Side-chain swaps in a minibinder against a Mut7-C RNAse domain-containing protein

The target is a Mut7-C RNAse domain-containing protein from a Euryarchaeota archaeon.

Target sequence: MRFVADAMLARLARWLRMMGYDTLCAADMPVDDDDLLNIALDESRVLLTRDRGLYERAKACDLPAVYVEAKDIVDQLAQLVRELKIELREAPSTMICPSCNGRLVDVEKRDVAGLVPGTVMDTHERFWSCQSCGQVYWEGNHWKKIRETVRKVKEQLKQG

Starting binder sequence: QSRLRRLRRLRKRVRRAFKSLFKRYRRYKKRRNKRRDRRILRRILKAYYRFQRNNPNSIDEILRFIRDIRQFIRLLA

A model of the two together, with the target as the first chain:
């Protein structure tokens, strides 16, 4: 499942990428609403939007879309689980670059020494780099928060 | 080290150049026939997706993306 999000959902797009979902975002490609609908159609993406009018236009064209009103990420992810049955992935091997939607690959520790804080170099052995934007990641900079967020979403869905 | 920093800087430049290209396309669309704009958008998106998913491992590969973006800018002029 792939997504396209309006610019107001840039944080949700980052979270979906961290969970391994290819997610285009209007914050990275400032196009108009007509173009967002055409991208969703041409690339078979689910549209995510906070704009009710854009959502209604998507429905009128039989495009898969979610109208996202909540501002809290736990509520937003819970909505996507309820409506789309998305999987809440926690594994680093499935992550897409949260910053740019690019591909991540394993990199050798020595190759990132000038790009990562020394304290992280001293405490971590596994690193990934985005092949598009060059951003470096390690297990610990996002993963504790991902696991905590997934736990909260699962708890909310149980209560609900 | 200096090679890795140069690669990172060039990749950031490409990312910024794509964002600028989408802004130019949006302005071009406002002035032009929307039918042709959809074909140009598809071409820009294909190049953008290639940048996001393909493995540009060399300075030469990264510079080819900069050339492609400049060609799109001329098309939108």
């Amino acid at each position: 499942m792939r997504f396209v999000a309006d610019a107001m959902l840039a944080r949700l797009a980052r979270w979906l990428r961290m969970m391994g979902y290819d997610t285009l975002c209007a914050a990275d490609m400032p196009v108009d609403d007509d173009d967002l609908l055409n991208i969703a159609l041409d690339e078979s993406r689910v549209l995510l939007t906070r704009d009710r009018g854009l959502y209604e236009r998507a429905k009128a064209c039989d495009l898969p879309a979610v109208y996202v009103e909540a501002k809290d990420i736990v509520d937003q992810l819970a909505q996507l689980v309820r409506e789309l049955k998305i999987e809440l992935r926690e594994a680093p091997s499935t992550m897409i670059c949260p910053s740019c939607n690019g591909r991540l690959v394993d990199v050798e520790k020595r190759d990132v020494a000038g790009l990562v804080p020394g304290t992280v170099m001293d405490t971590h052995e596994r690193f990934w780099s985005c092949q598009s934007c060059g951003q470096v990641y390690w297990e610990g900079n996002h993963w504790k928060k991902i696991r905590e967020t997934v736990r909260k979403v699962k708890e909310q869905l149980k209560q609900g | 080290q200096s090679r890795l920093r140069r690669l990172r800087r060039l990749r950031k430049r490409v990312r910024r150049a794509f964002k600028s290209l989408f802004k130019r396309y949006r302005r071009y669309k406002k002035r032009r026939n929307k039918r042709r704009d959809r074909r140009i958008l598809r071409r820009i998106l294909k190049a953008y997706y290639r940048f996001q998913r393909n493995n540009p491992n060399s300075i030469d590969e990264i510079l080819r993306f900069i050339r492609d973006i400049r060609q799109f800018i001329r098309l939108l002029a």

All structures, and all gains, losses or unchanged results, are computed estimates rather than measurements.

1. The first design swaps F to Q at position 22, R to N at position 26 and L to M at position 45. The predicted effect is strongly negative, and the binder cannot be placed reliably. In the starting design, F22 in helix 1 rests on target M29 and V31, R26 grazes the same loop, and L45 in helix 2 meets target I39. Lost hydrophobic packing may be responsible, but no swap is tested alone.

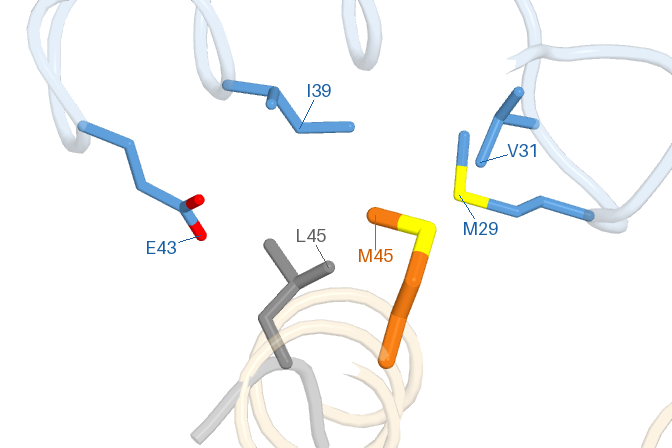
L to M at position 45 near target M29, V31, I39 and E43, with the old side chain gray, the new one orange and target residues blue. These views use one predicted model apiece and draw its polar contacts as dashes; only those that persist from model to model count as bonds in the text.

2. With K to A at position 19, the starting design is predicted to bind far more weakly. K19, in helix 1, hydrogen bonds to the backbone of target A27 and lies against P30. Alanine has neither the amine nor the reach for this, which may explain why no dependable pose emerges.

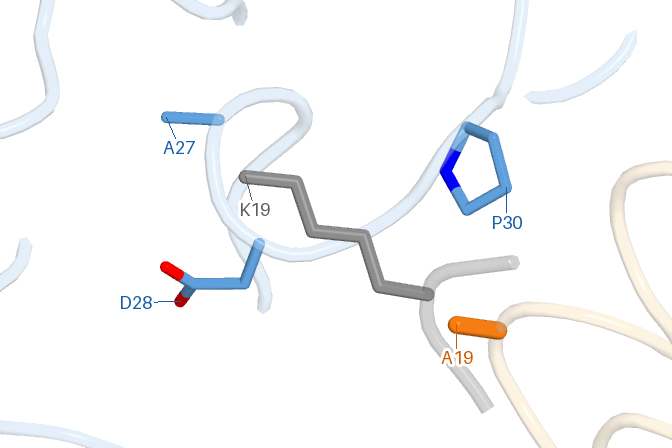
K to A at position 19, with target A27, D28 and P30.

3. Swapping Q to R at position 52 has a large negative predicted effect. Q52, late in helix 2, hydrogen bonds to the backbone of target C100, and its own backbone pairs with that of target R103. The variant's placement is uncertain, perhaps because a longer, charged side chain fits this spot poorly.

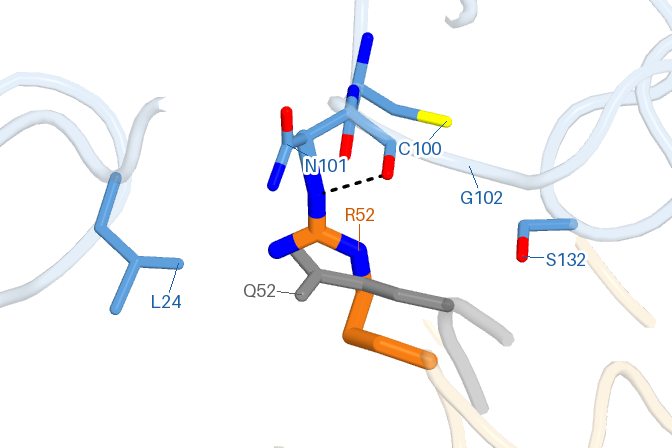
Q to R at position 52, with target L24, C100, N101, G102 and S132.

4. The next design swaps R to M at position 15 and is predicted to bind more tightly. R15, in helix 1, hydrogen bonds to target S99 and packs against C100. M15 gives up those bonds and lightly touches target C100, S132 and C133, while binder Y49 gains a hydrogen bond to target D22. An uncharged side chain may suit this cysteine-rich surface better. This becomes the best design so far.

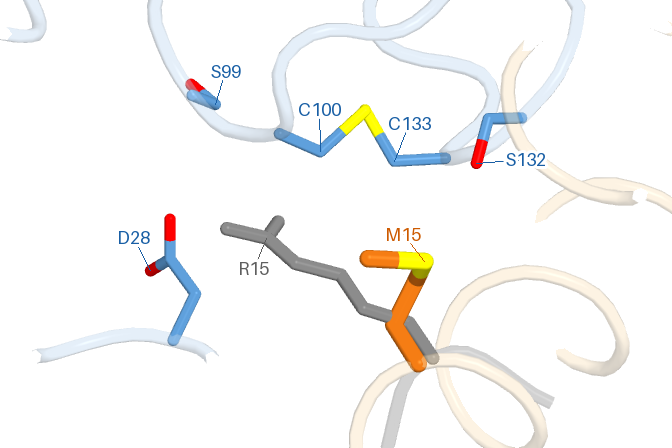
R to M at position 15, with target S99, C100, S132 and C133.

5. For R to H at position 5, the predicted effect is strongly negative relative to design 4, and no trustworthy pose is found. R5, near the start of helix 1, only brushes target G114 and L115, too little to explain the result.

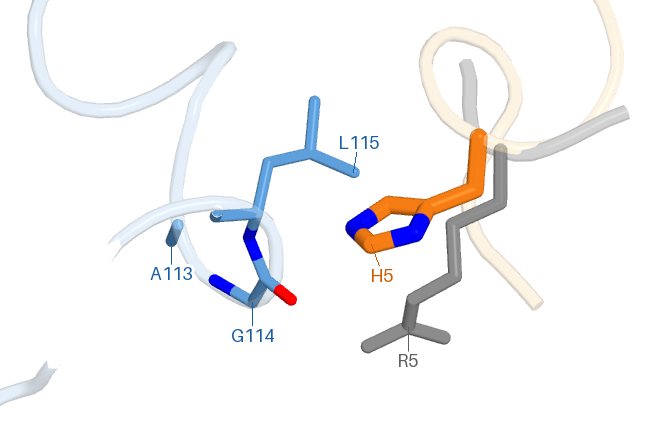
R to H at position 5, overlaid on the earlier pose, with target A113, G114 and L115.

6. This design combines K to M at position 29, R to D at position 38 and R to F at position 53. It is predicted to bind much more weakly and lacks a reliable pose. All three original residues form salt bridges: K29 with target D32 and D35, R38 with target D42, and R53 with target D22. Removing these and adding a carboxylate near acidic residues is plausibly costly, though the individual contributions are unknown.

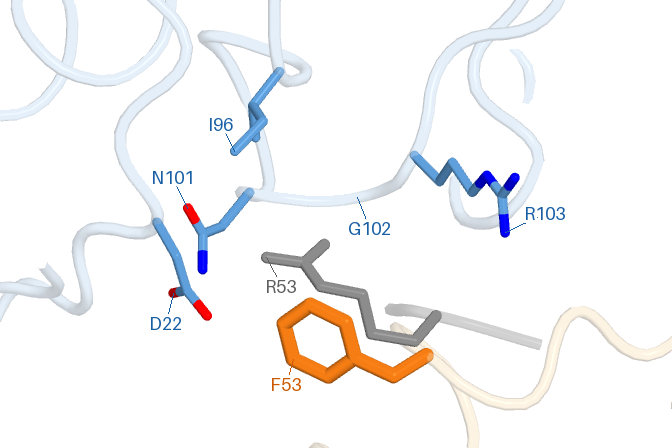
R to F at position 53, with target D22, N101, G102 and R103.

7. Swapping K to F at position 12 gives a strongly negative predicted effect. K12, in helix 1, makes only glancing contact with target C133, and the variant cannot be positioned with confidence. The contacts offer no clear cause.

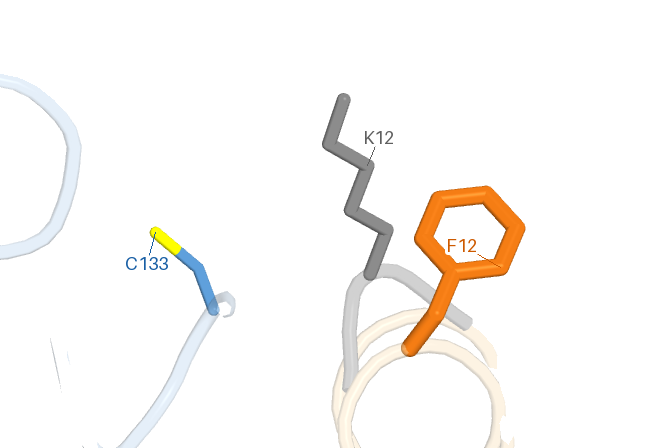
K to F at position 12, with target C133.

8. With R to K at position 38, the binder is predicted to bind more weakly. R38, in helix 2, hydrogen bonds to and packs against target N38 and forms a salt bridge with target D42, whereas K38 merely skims target D34 and D35. Binder R8 trades a hydrogen bond to target Q135 for one to the G134 backbone, and binder R11 loses its packing on target S132 and C133. Charge alone seems insufficient; lysine may lack the reach and flat surface needed here.

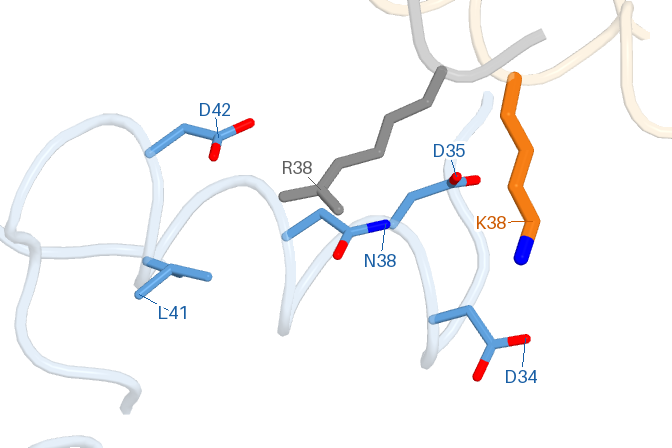
R to K at position 38, with target D34, D35, N38 and D42.

9. A large negative effect is predicted for L to W at position 45. Leucine sits against target I39, and the much bulkier indole may not fit between the helices, which would account for the absence of a credible pose.

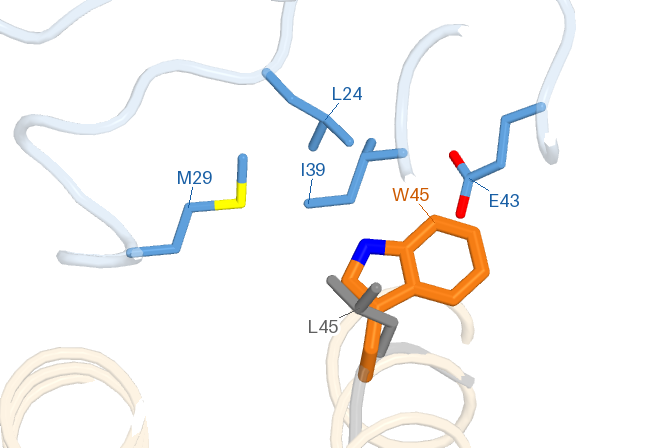
L to W at position 45, overlaid on the earlier pose, with target L24, M29, I39 and E43.

10. The design with K to R at position 19 is predicted to bind far more weakly, and its pose is unresolved. Arginine keeps the charge but may not reproduce lysine's fit against target P30 and the A27 backbone. Together with design 2, this suggests a specific preference for lysine.

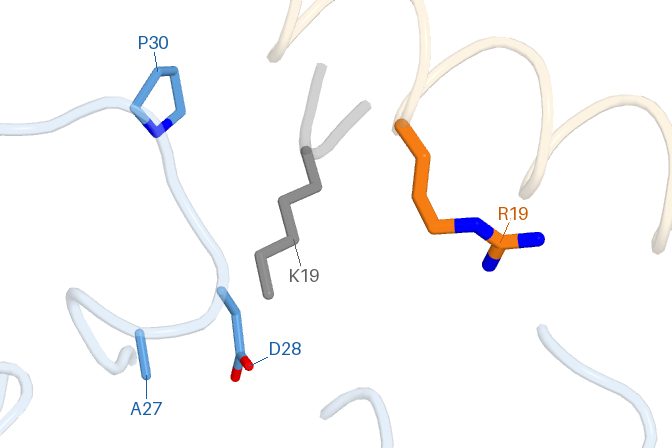
K to R at position 19, with target A27, D28 and P30.

11. Here the swaps are L to D at position 4, R to N at position 42 and N to Q at position 55. Their combined predicted effect is strongly negative. The binder shifts: D4 loses leucine's light contact with target D111 and L115, and N42 loses arginine's salt bridge to target D42. Q55, in the loop after helix 2, adds a hydrogen bond to target Q131. The losses, and possibly repulsion between binder D4 and target D111, appear to outweigh it.

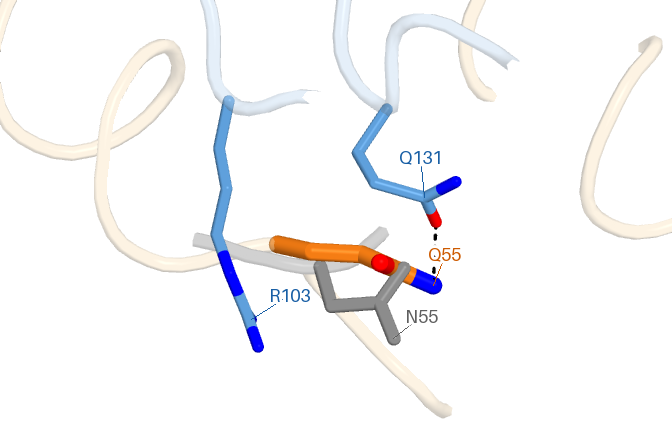
N to Q at position 55, with target R103 and Q131.

12. With R to K at position 5, the design is predicted to bind much more weakly and has no dependable placement. Retaining the positive charge is not enough, although arginine's faint contact with target G114 and L115 does not show why.

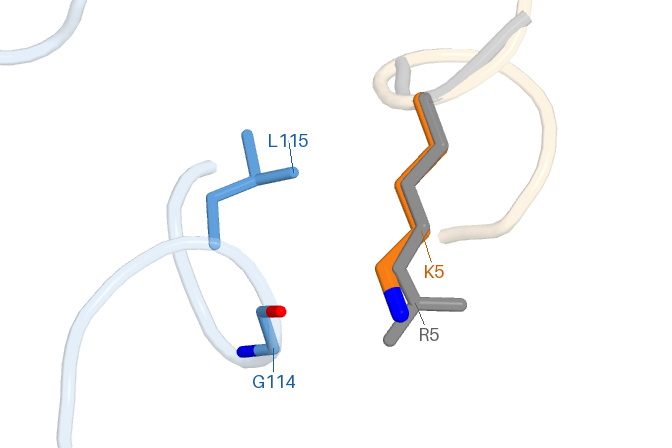
R to K at position 5, overlaid on the earlier pose, with target G114 and L115.

13. For R to D at position 53, the predicted effect is positive. R53, at the end of helix 2, forms a salt bridge with target D22 and a hydrogen bond to the N101 backbone; D53 has no lasting target contact. Binder Y49 moves its hydrogen bond from target D22 to E43, binder K12 bonds to target Q135, and binder L41 packs against target I39, while binder Q52 loses its backbone bond to target R103. The benefit may be indirect, through this rearrangement. This is now the best design so far.

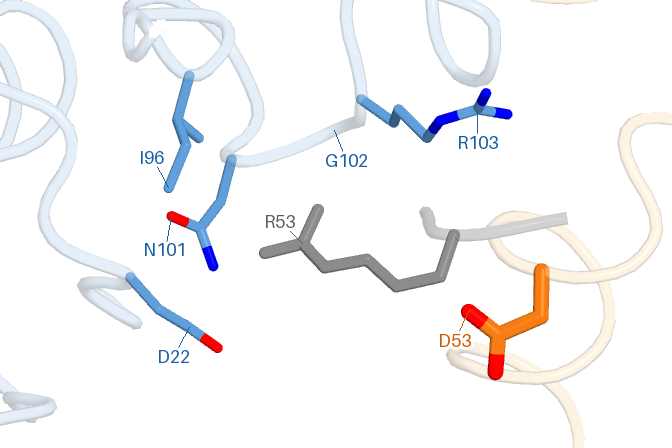
R to D at position 53, with target D22, N101, G102 and R103.

14. Swapping R to K at position 11 yields a design predicted to bind far more weakly than design 13. R11, in helix 1, hydrogen bonds to the backbone of target Q131 and lies across S132 and C133. The variant has no reliable pose, perhaps because lysine lacks the broad guanidinium group that can cover this loop.

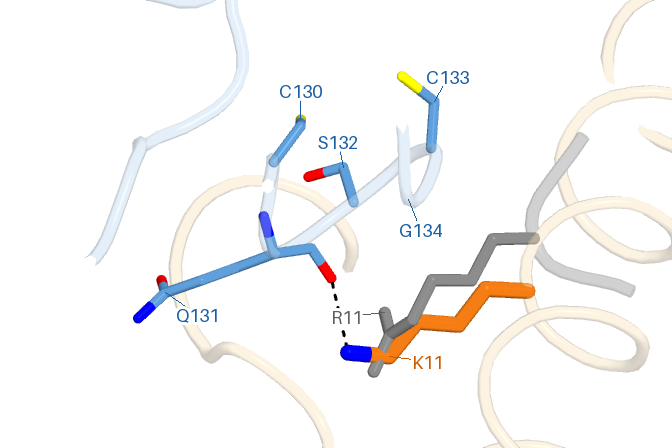
R to K at position 11, with target Q131, S132, C133 and G134.

15. The predicted effect of R to K at position 64 is strongly negative, with the binder's placement left uncertain. R64 is in helix 3 and makes no persistent target contact, so the interface does not explain this.

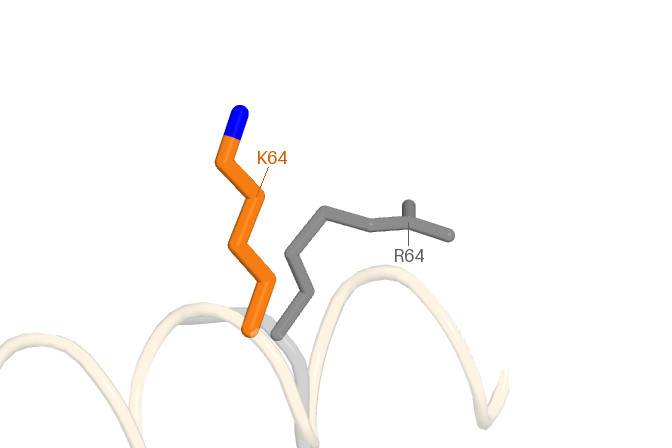
R to K at position 64, with no target residue near enough to draw.

16. Swapping R to Q at position 5 has a large negative predicted effect and gives no convincing pose. In the best design so far, R5 packs against target L115. Glutamine may be too short for that contact, but the similar results with histidine and lysine suggest a need for arginine itself.

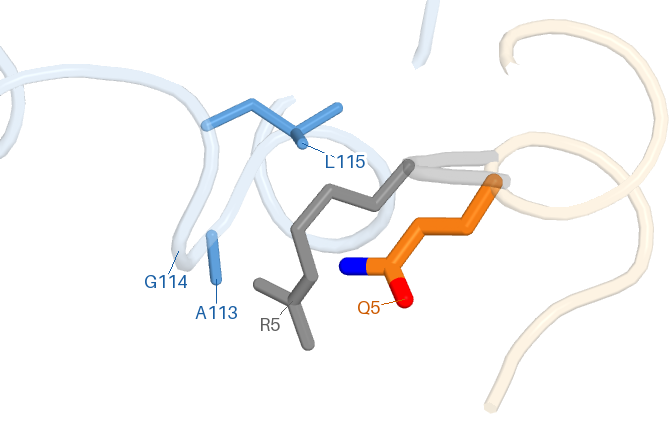
R to Q at position 5, with target A113, G114 and L115.

17. A design with R to Y at position 8, K to T at position 23 and K to N at position 29 is predicted to bind much more weakly and cannot be placed with confidence. In helix 1, R8 packs against target L115 and G134 and hydrogen bonds to Q135, K23 rests on target P30, and K29 pairs with target D32 and D35. Losing those salt bridges may matter, as in design 6, but neither design isolates it.

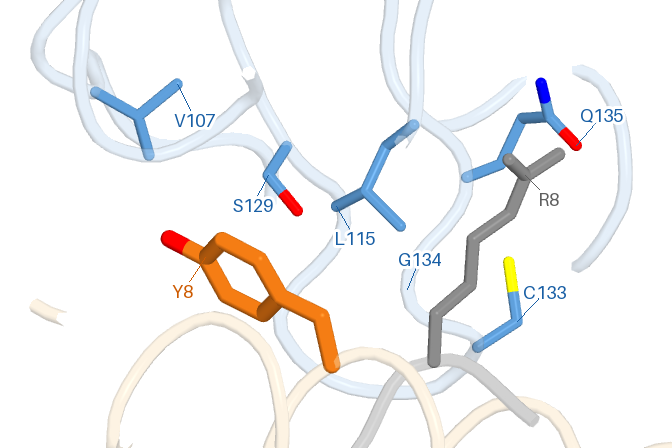
R to Y at position 8, with target L115, G134 and Q135.

18. With L to F at position 4, R to Q at position 8 and R to Y at position 38, the binder is predicted to bind more tightly. F4 extends leucine's contact with target D111 to V107 and L115. Q8 still packs against target G134 and hydrogen bonds to its backbone instead of to Q135. Y38 lies against target N38 and D42, replacing the salt bridge to D42 with a hydrogen bond. Broader aromatic packing may help, though the credit cannot be divided. All three swaps pass into the best design so far.

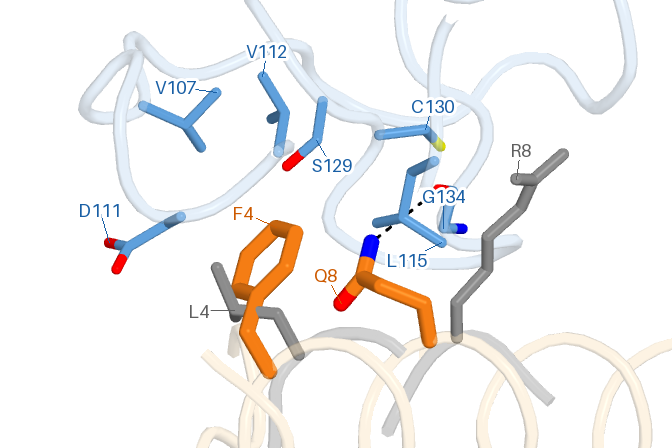
R to Q at position 8 and L to F at position 4, with target V107, D111, L115 and G134.

19. This design swaps R to Q at position 11, Q to L at position 52 and D to R at position 53. Against design 18, the predicted effect is strongly negative. The pose shifts, Q11 keeps the hydrogen bond to target Q131 but loses packing on S132 and C133, and L52 loses the bond to target C100. R53 forms a salt bridge with target E43 but approaches the like-charged target R45. Any of these changes could contribute.

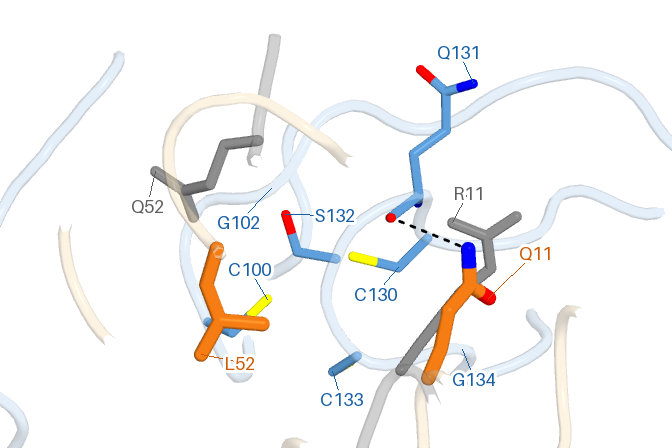
R to Q at position 11 and Q to L at position 52, with target C100, Q131, S132, C133 and G134.

The best design overall is design 18, which carries F4, Q8, M15, Y38 and D53. It has a confidently modelled interface and is predicted to bind far more tightly than the starting design.

Final binder sequence: QSRFRRLQRLRKRVMRAFKSLFKRYRRYKKRRNKRRDYRILRRILKAYYRFQDNNPNSIDEILRFIRDIRQFIRLLA

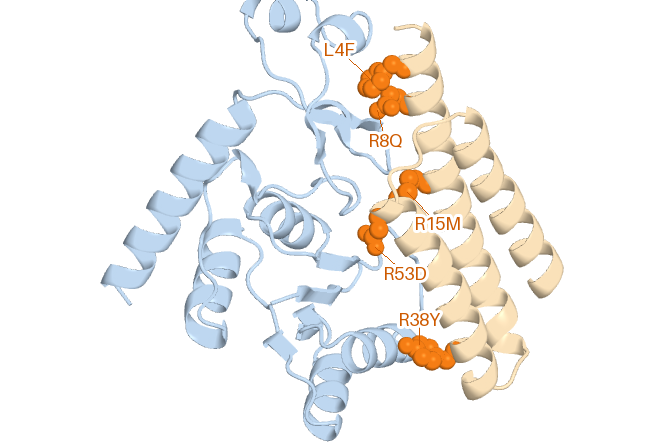
The final complex, with the target pale blue, the binder pale orange and side chains that differ from the start as orange spheres.

The predictions favor an interface carried by binder helices 1 and 2. Around the target's cysteine-bearing loops, they favor arginine at binder position 11, methionine at 15 and glutamine at 52, which combine packing with hydrogen bonds to the target backbone. Binder K19, F22 and K23 cover the loop around target P30, and L45 supplies modest hydrophobic bulk against target I39. Binder K29 and R42 meet the acidic target D32, D35 and D42, although their value is tested only in combined swaps. F4, Q8 and Y38 are likewise favored only as a set, and aspartate is preferred to arginine at 53 despite a lost salt bridge.

The predictions argue against tryptophan at 45, arginine at 52 and, less certainly, acidic side chains at 4 or 38. They also disfavor lysine–arginine exchanges at 5, 11, 19, 38 and 64, and replacing R5 or K12 merely because their contacts look sparse.